# A minibinder for a CULT domain-containing protein from Labilithrix

Target sequence: MDARTPERPSSSEAESDTRASEEPWVRCADCSAEIAPVAAAISVNGAHLHEFVNPSAITFVVRCFAQAPGAVGVGERSTTWTWFPGFAWEIELCRRCAAHVGWSFHGVSVFYGLIRDRLV

Starting binder, 81 residues: MKKEKVIVEVFYREDDDPDFVNAVIFISGPENKLPIELLRRRILKKELEEIIEKLRSLNVQKEKKEEKEGITQYEFEILVN

Backbone model:
């Protein structure tokens, strides 16, 4: 065989994968910390964006994500008045500044509903 | 008249300036269990202590405190008219 075998190398030193910088992050509007990769955006019940209005007329526009590593879940999980039937919600705070950025929803899978105007 | 329960949750973590915390406060119940944000601000630790003492002065049935990943949580279960 020809000696021009593809080199693989050696380039197995993938310790600094240059493509990581091409995955943009959704960030906390308050402190700019990375909350979720844009690539983690998903649709739930056929939509990425959901609008919810509570009895006090507060509207949340929520974006859905499969992962939110920059958020920390706090408080107890609850199914009461959940916006996504079959899922228990948990409050998610920015890991850096504790701003409320949304909720995680726990059921047959886990996903994150992040409040659009709390992200940049 | 029946009294109803609300849950007040106070979450905070220390700011880089040791006199300050970053705090968020929620209220939920009794008919709407999805928490509603009452406050989200950087405040003095002294101001947070005053808020907690005011909450303790209400008709508190339960109080608990937990810490997770640098965030402190107080939870108050309060009876209201």
């Amino acid at each position: 065989m020809d000696a021009r075998t593809p080199e693989r190398p050696s380039s197995s030193e993938a310790e600094s994968d240059t493509r990581a910088s091409e995955e943009p992050w959704v960030r906390c509007a308050d402190c700019s910390a990375e909350i979720a990769p844009v690539a983690a955006a998903i649709s739930v019940n056929g939509a990425h964006l959901h609008e919810f209005v509570n009895p006090s007329a507060i509207t949340f526009v929520v974006r859905c994500f499969a992962q939110a590593p920059g958020a920390v879940g706090v408080g107890e999980r609850s199914t009461t008045w959940t916006w996504f039937p079959g899922f228990a919600w948990e409050i998610e705070l920015c890991r850096r500044c504790a701003a409320h950025v949304g909720w995680s929803f726990h059921g047959v899978s886990v996903f994150y509903g992040l409040i659009r105007d709390r992200l940049v | 008249m029946k009294k109803e329960k609300v849950i007040v949750e106070v979450f905070y973590r220390e700011d880089d300036d040791p006199d300050f915390v970053n705090a968020v406060i929620f209220i939920s119940g009794p008919e709407n269990k999805l928490p509603i944000e009452l406050l989200r601000r950087r405040i003095l630790k002294k101001e947070l202590e005053e808020i907690i003492e005011k909450l303790r002065s209400l008709n508190v049935q339960k109080e608990k405190k937990e810490e997770k990943e640098g965030i402190t949580q107080y939870e108050f279960e309060i009876l209201v008219n």

All structures and binding outcomes here are predictions from modeled target–binder complexes, not measurements.

## 1. K68N

With K68N, predicted binding is weaker than for the starting binder, which remains the incumbent. In the binder's fourth strand, K68 hydrogen-bonds to the backbone of target G73. Asparagine may be too short to reach it, though the variant has no reliable bound arrangement to confirm this.

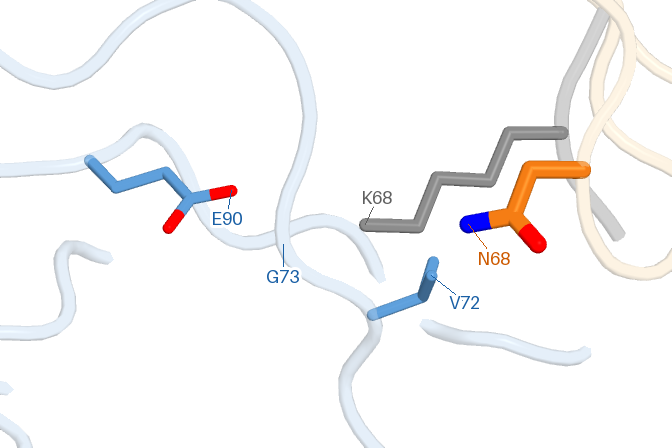
K68N near target V72, G73 and E90, with the old side chain gray, the new one orange and target residues blue. Only one of the repeated predictions is pictured each time, with dashes for its possible hydrogen bonds; the description keeps to bonds found in a majority of the models.

## 2. L39F

L39F makes predicted binding stronger and becomes the incumbent. Neither leucine nor phenylalanine at this third-strand position keeps a steady contact with the target, and binder K64 loses its salt bridge to target E76. These contacts do not explain the gain.

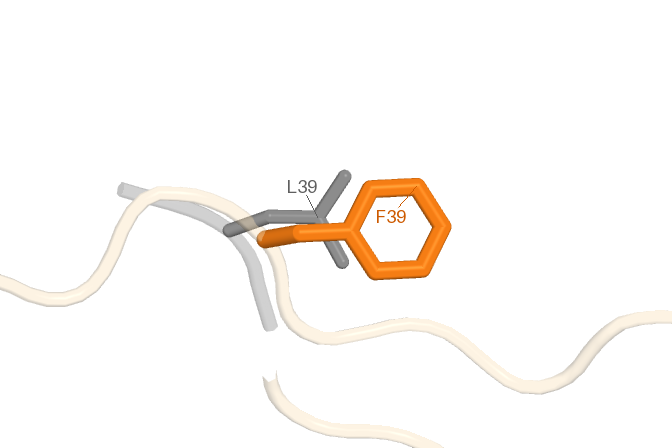
L39F, with no target residue close enough to be drawn.

## 3. N32G

Predicted binding is weaker with N32G, so the incumbent stays. The binder's loop residue N32 hydrogen-bonds to target S56, whereas glycine only grazes target T80. Binder K64 regains its salt bridge to target E76, but binder D16 loses one to target R96, and binder R40 no longer rests against target R118. Removing a polar anchor and loosening the loop may let the whole binder shift.

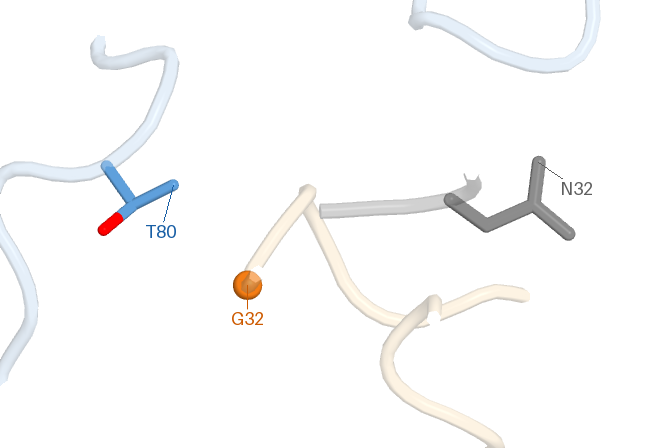
N32G near target T80, with the old binder laid onto the new pose.

## 4. E9L+F26P+P35S

E9L+F26P+P35S gives much weaker predicted binding and is dropped. In the incumbent, first-strand E9 only brushes target G75, second-strand F26 lies against target I91, L93 and H100, and loop residue P35 sits on target W89 and I91. The variant finds no convincing placement. Proline removes an aromatic ring and tends to disrupt strands, while serine gives up a nonpolar contact, but their effects cannot be separated.

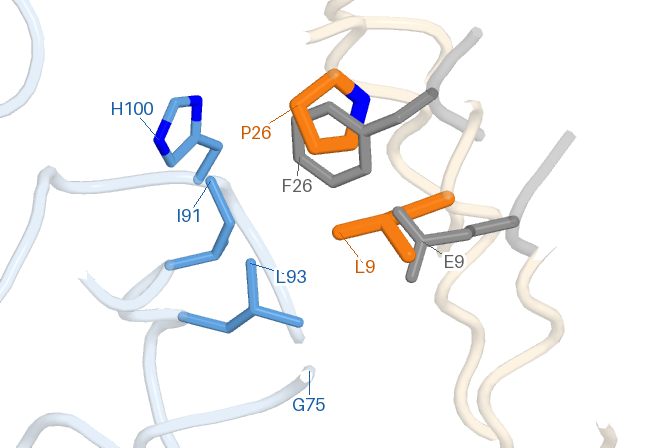
F26P and E9L with target G75, I91, L93 and H100.

## 5. F26N+I36K+K68G

Predicted binding falls sharply with F26N+I36K+K68G, and the incumbent holds. Asparagine replaces the ring covering target I91, L93 and H100, and lysine puts a charge where third-strand I36 meets target S56. Glycine removes the K68 side chain, which in this incumbent bonds to the target's G73 backbone and forms a salt bridge with its E90. Any of these could contribute, and the new complex is too uncertain to tell.

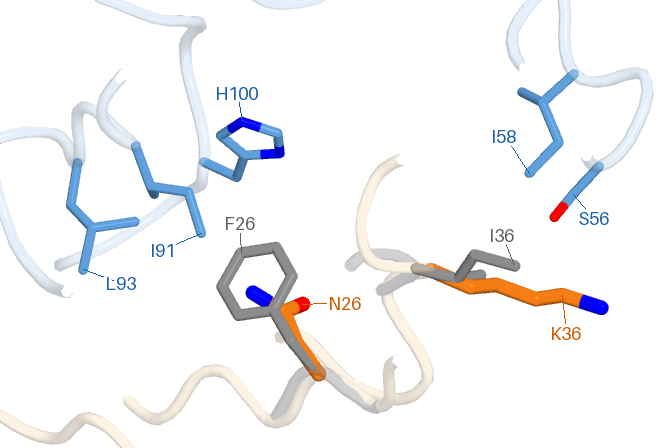
F26N and I36K near target S56, I58, I91, L93 and H100, with the variant laid onto the earlier design's pose.

## 6. N22L

N22L leaves predicted binding far weaker and is not kept. On the binder's second strand, N22 lies against target C97. Leucine is similar in size, yet no dependable complex forms in the model. The site may need asparagine's polarity or flat amide shape, although the contact alone does not show why.

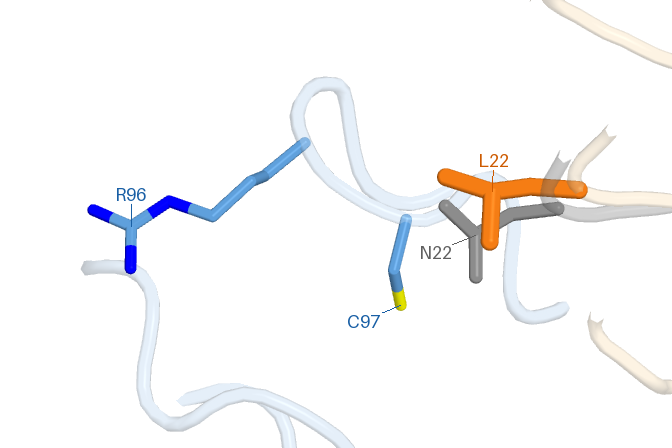
N22L beside target R96 and C97.

## 7. E37D+K64I+E69Q

For E37D+K64I+E69Q, predicted binding is much weaker, and the incumbent is unchanged. The binder's third-strand E37 forms a salt bridge with target R118, while its loop residue E69 pairs with target R95 and touches V72. Binder K64 has only a glancing contact with target E76. Shortening one acid and neutralizing the other plausibly undermines both bridges, but no edit is isolated and the variant's placement is unresolved.

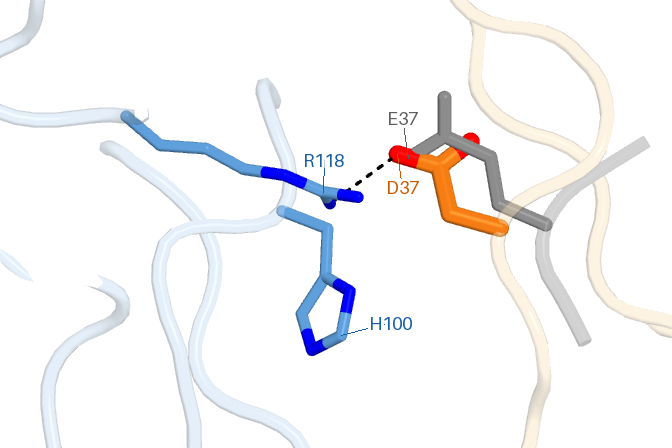
E37D with target H100 and R118.

## 8. F11Y+F26L+E69H

F11Y+F26L+E69H is set aside because predicted binding is far weaker. The binder's first-strand F11 contacts target V74 and L93, a nonpolar patch that may tolerate tyrosine's hydroxyl poorly. Leucine at 26 offers less surface to target I91, L93 and H100, and histidine at 69 lacks the negative charge that pairs with target R95. Without a trustworthy model of the complex, these remain possibilities.

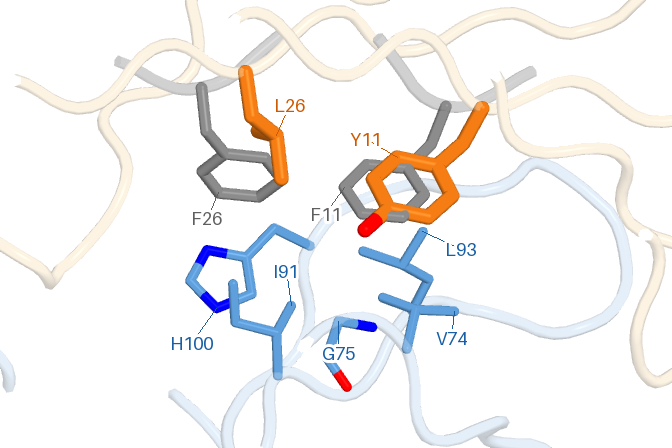
F11Y and F26L with target V74, G75, I91, L93 and H100.

## 9. L34E

L34E greatly weakens predicted binding and is discarded. In the incumbent, this binder loop leucine nestles against target P55, W81 and W89. The glutamate variant has no well-defined bound position. A likely reason is the cost of pulling a carboxylate out of water and setting it among proline and tryptophan rings.

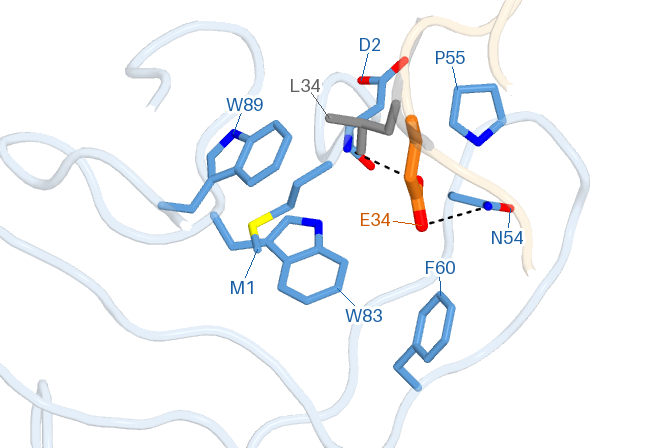
L34E with nearby target residues including N54, P55, F60, W83 and W89.

## 10. K68L

Predicted binding is much weaker with K68L, so lysine stays. Leucine can neither donate a side-chain hydrogen bond to the target's G73 backbone nor pair with target E90, and the model cannot place the variant reliably. Together with K68N, this suggests that the position needs both reach and a positively charged tip.

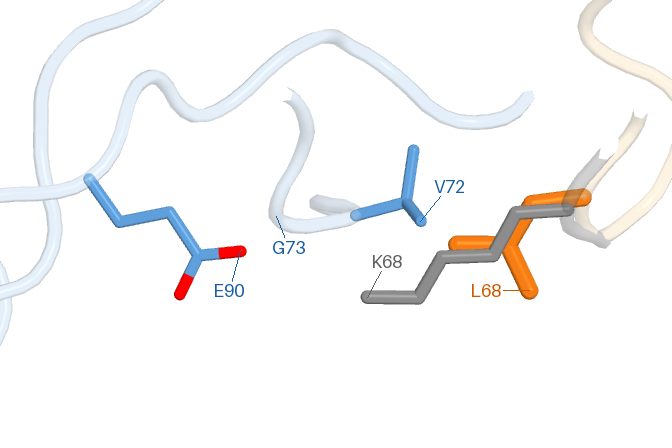
K68L with target V72, G73 and E90.

## 11. I36T+I71Y+Q73Y

The incumbent survives I36T+I71Y+Q73Y, whose predicted binding is far weaker. Binder I36 lies against target S56. On the binder's fifth strand, I71 fits against target V72 and L93, and Q73 skims target G75. The tyrosines may crowd this face, and threonine offers less nonpolar surface, but the uncertain complex singles out no cause.

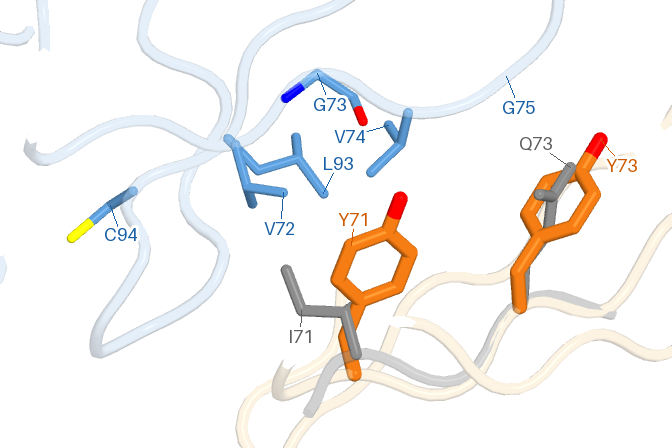
I71Y and Q73Y near target V72, G73, V74, G75, L93 and C94, with the variant laid onto the earlier design's pose.

## 12. E9R+I71M+Q73R

E9R+I71M+Q73R also gives much weaker predicted binding and is dropped. Binder E9 and Q73 make only faint contact with target G75, and the arginines add bulk and positive charge there. Methionine replaces the branched isoleucine against target V72 and L93 with a more flexible chain. Either change in chemistry could matter, as no credible bound arrangement emerges.

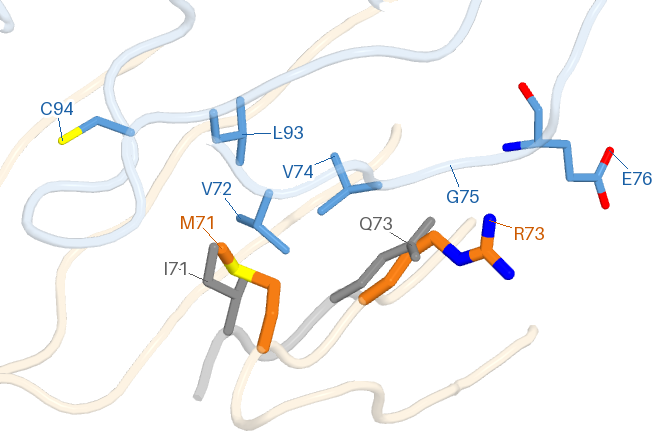
I71M and Q73R with target V72, V74, G75, E76, L93 and C94.

## 13. V24T

With V24T, predicted binding is much stronger, and this design becomes the incumbent, carrying L39F with it. On the binder's second strand, valine rests on target L93, whereas threonine hydrogen-bonds to the backbone of target A98. Threonine keeps nearly the same branched shape but swaps a methyl for a hydroxyl. The gain probably comes from satisfying a polar backbone group without adding bulk.

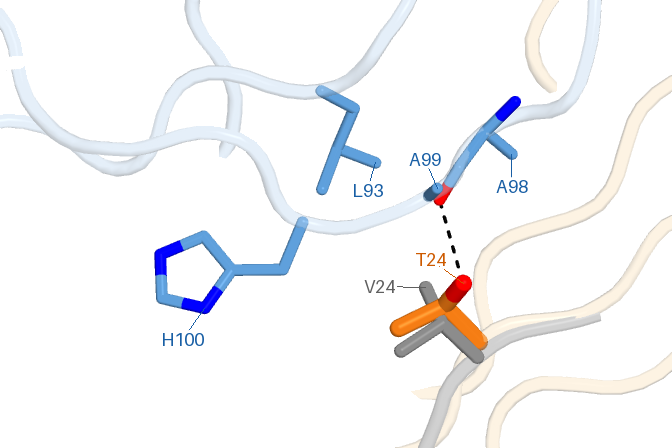
V24T with target L93, A98, A99 and H100.

## 14. T24L+R40Y+E69W

Predicted binding is far weaker for T24L+R40Y+E69W, and the incumbent remains. Leucine lacks the hydroxyl that bonds to target A98. Tyrosine cannot reproduce the salt bridge from third-strand R40 to target D30, nor tryptophan the one from E69 to target R95. The combined loss of polar partners may explain why the variant has no dependable placement, but individual costs are unknown.

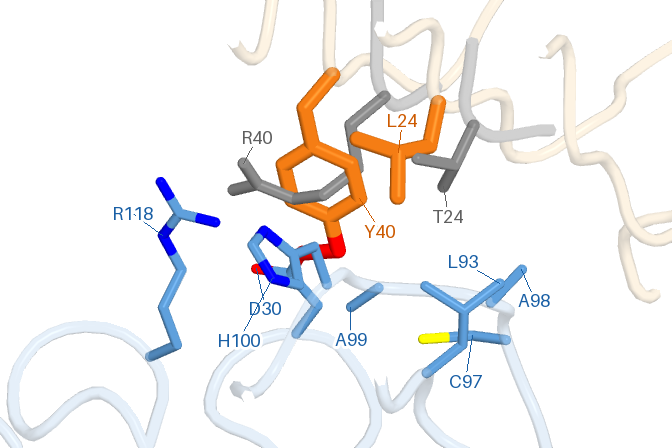
R40Y and T24L with target D30, L93, C97, A98, A99, H100 and R118.

## 15. N32G

N32G, now made on the incumbent containing T24, gives much weaker predicted binding and is again rejected. The hydrogen bond to target S56 disappears, and glycine makes no lasting target contact. A loss on both backgrounds suggests that asparagine helps hold this binder loop in place.

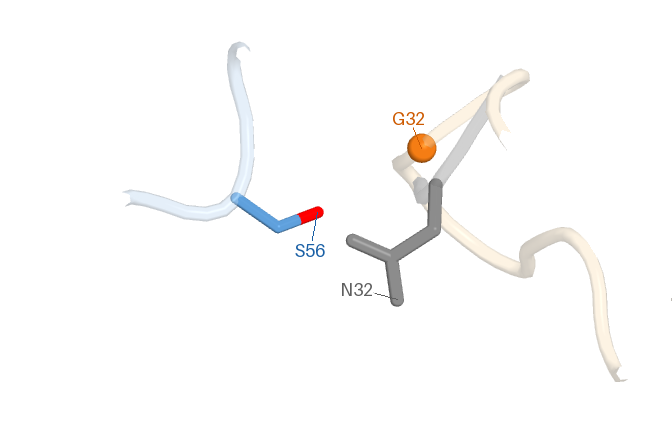
N32G beside target S56.

## 16. I71L

I71L weakens predicted binding, so isoleucine stays. I71 sits firmly against target V72 and L93, while leucine only brushes target V72, V74, L93 and A98. Binder R13 gains contact with target R95, evidently too little to compensate. Since the two side chains are isomers, shape is the likely issue: isoleucine branches nearer the backbone, which suits a strand and appears to fit this patch more closely.

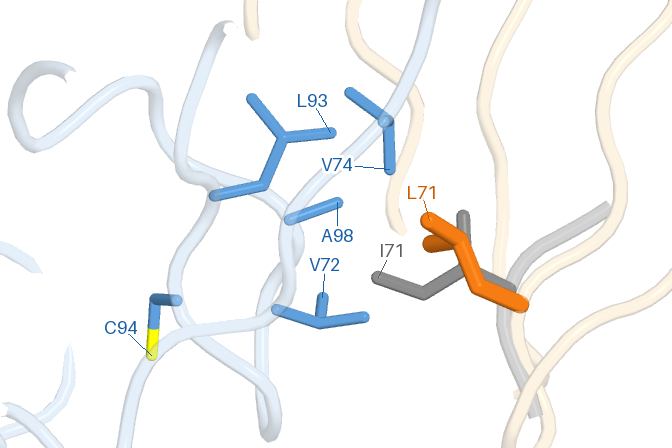
I71L with target V72, V74, L93, C94 and A98.

## 17. G29L+L34I+E75F

G29L+L34I+E75F strengthens predicted binding and becomes the incumbent. Binder positions 29, in a loop, and 75, in the fifth strand, have no steady target contact before or after. L34 touches target P55, T80, W81 and W89, while isoleucine keeps only P55 and W81, and binder N32 gains contact with P55. The loop may settle more favorably while staying nonpolar at 34, but the contacts do not clearly explain the gain, and no single edit can take credit.

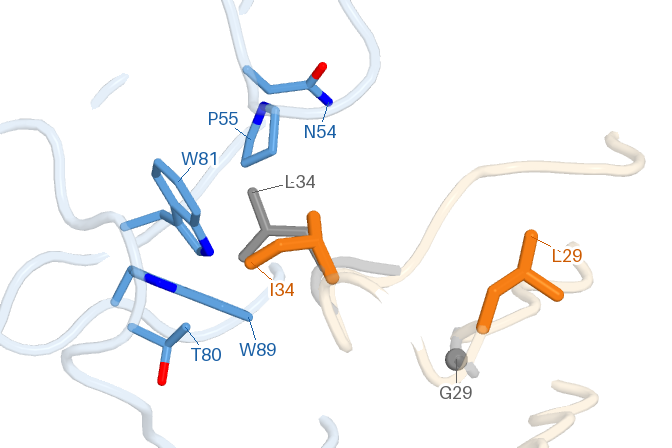
L34I and G29L with target N54, P55, T80, W81 and W89.

## 18. R40L

Predicted binding is weaker with R40L, which is not kept. R40 forms a salt bridge with target D30 and lies against target A99 and R118, despite sharing the latter's charge. Leucine makes no steady contact. Binder K33 now touches target W81, and binder E37 contacts and hydrogen-bonds to target H100. However, binder F26 leaves target L93, and binder N32 loses target P55 and S56. Arginine's anchoring seems to outweigh the nearby repulsion.

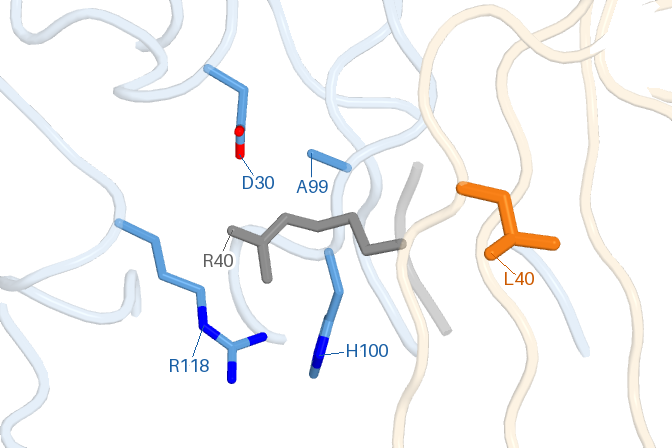
R40L with target D30, A99, H100 and R118.

## The final design and what the target wants

Design 17 is the best overall, carrying V24T, G29L, L34I, L39F and E75F. Its predicted binding is much stronger than the starting binder's, and its interface is modeled with confidence.

Final sequence: MKKEKVIVEVFYREDDDPDFVNATIFISLPENKIPIELFRRRILKKELEEIIEKLRSLNVQKEKKEEKEGITQYFFEILVN

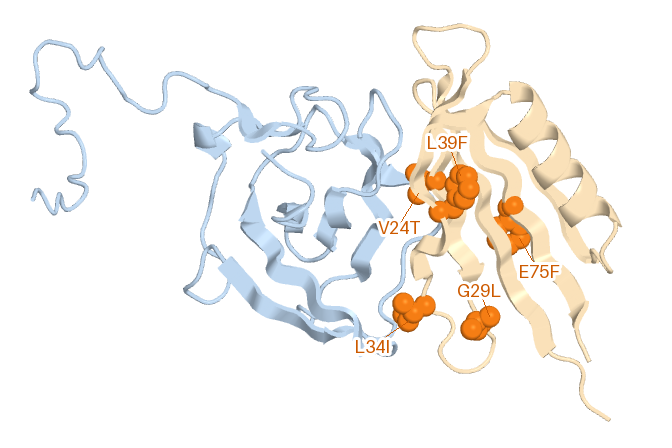
The final complex, with the target pale blue, the binder pale orange and side chains that differ from the start as orange spheres.

The predictions favor a closely fitted nonpolar center, with binder F11, F26 and I71 around target L93 and nearby V72, V74 and I91. At 71, isoleucine is preferred even to leucine. Binder I34 and P35 extend this surface onto target P55, W81 and W89.

They also favor well-placed polar groups: a small hydroxyl at binder 24 for the target's A98 backbone, asparagine at 32 for target S56, asparagine at 22 beside target C97, and lysine at 68 for the target's G73 backbone. Binder R40 supplies a positive partner for target D30, while binder D16, E37 and E69 meet target R96, R118 and R95, respectively. Support for F11, F26, P35, E37 and E69 comes from contacts and combined edits only, and D16 is never varied. F39, L29 and F75 are retained without a clear interface role.

The changes to avoid, on these predictions, are an acid at 34, glycine at 32, a shorter uncharged residue at 68, and leucine in place of the polar side chains at 22 or 40.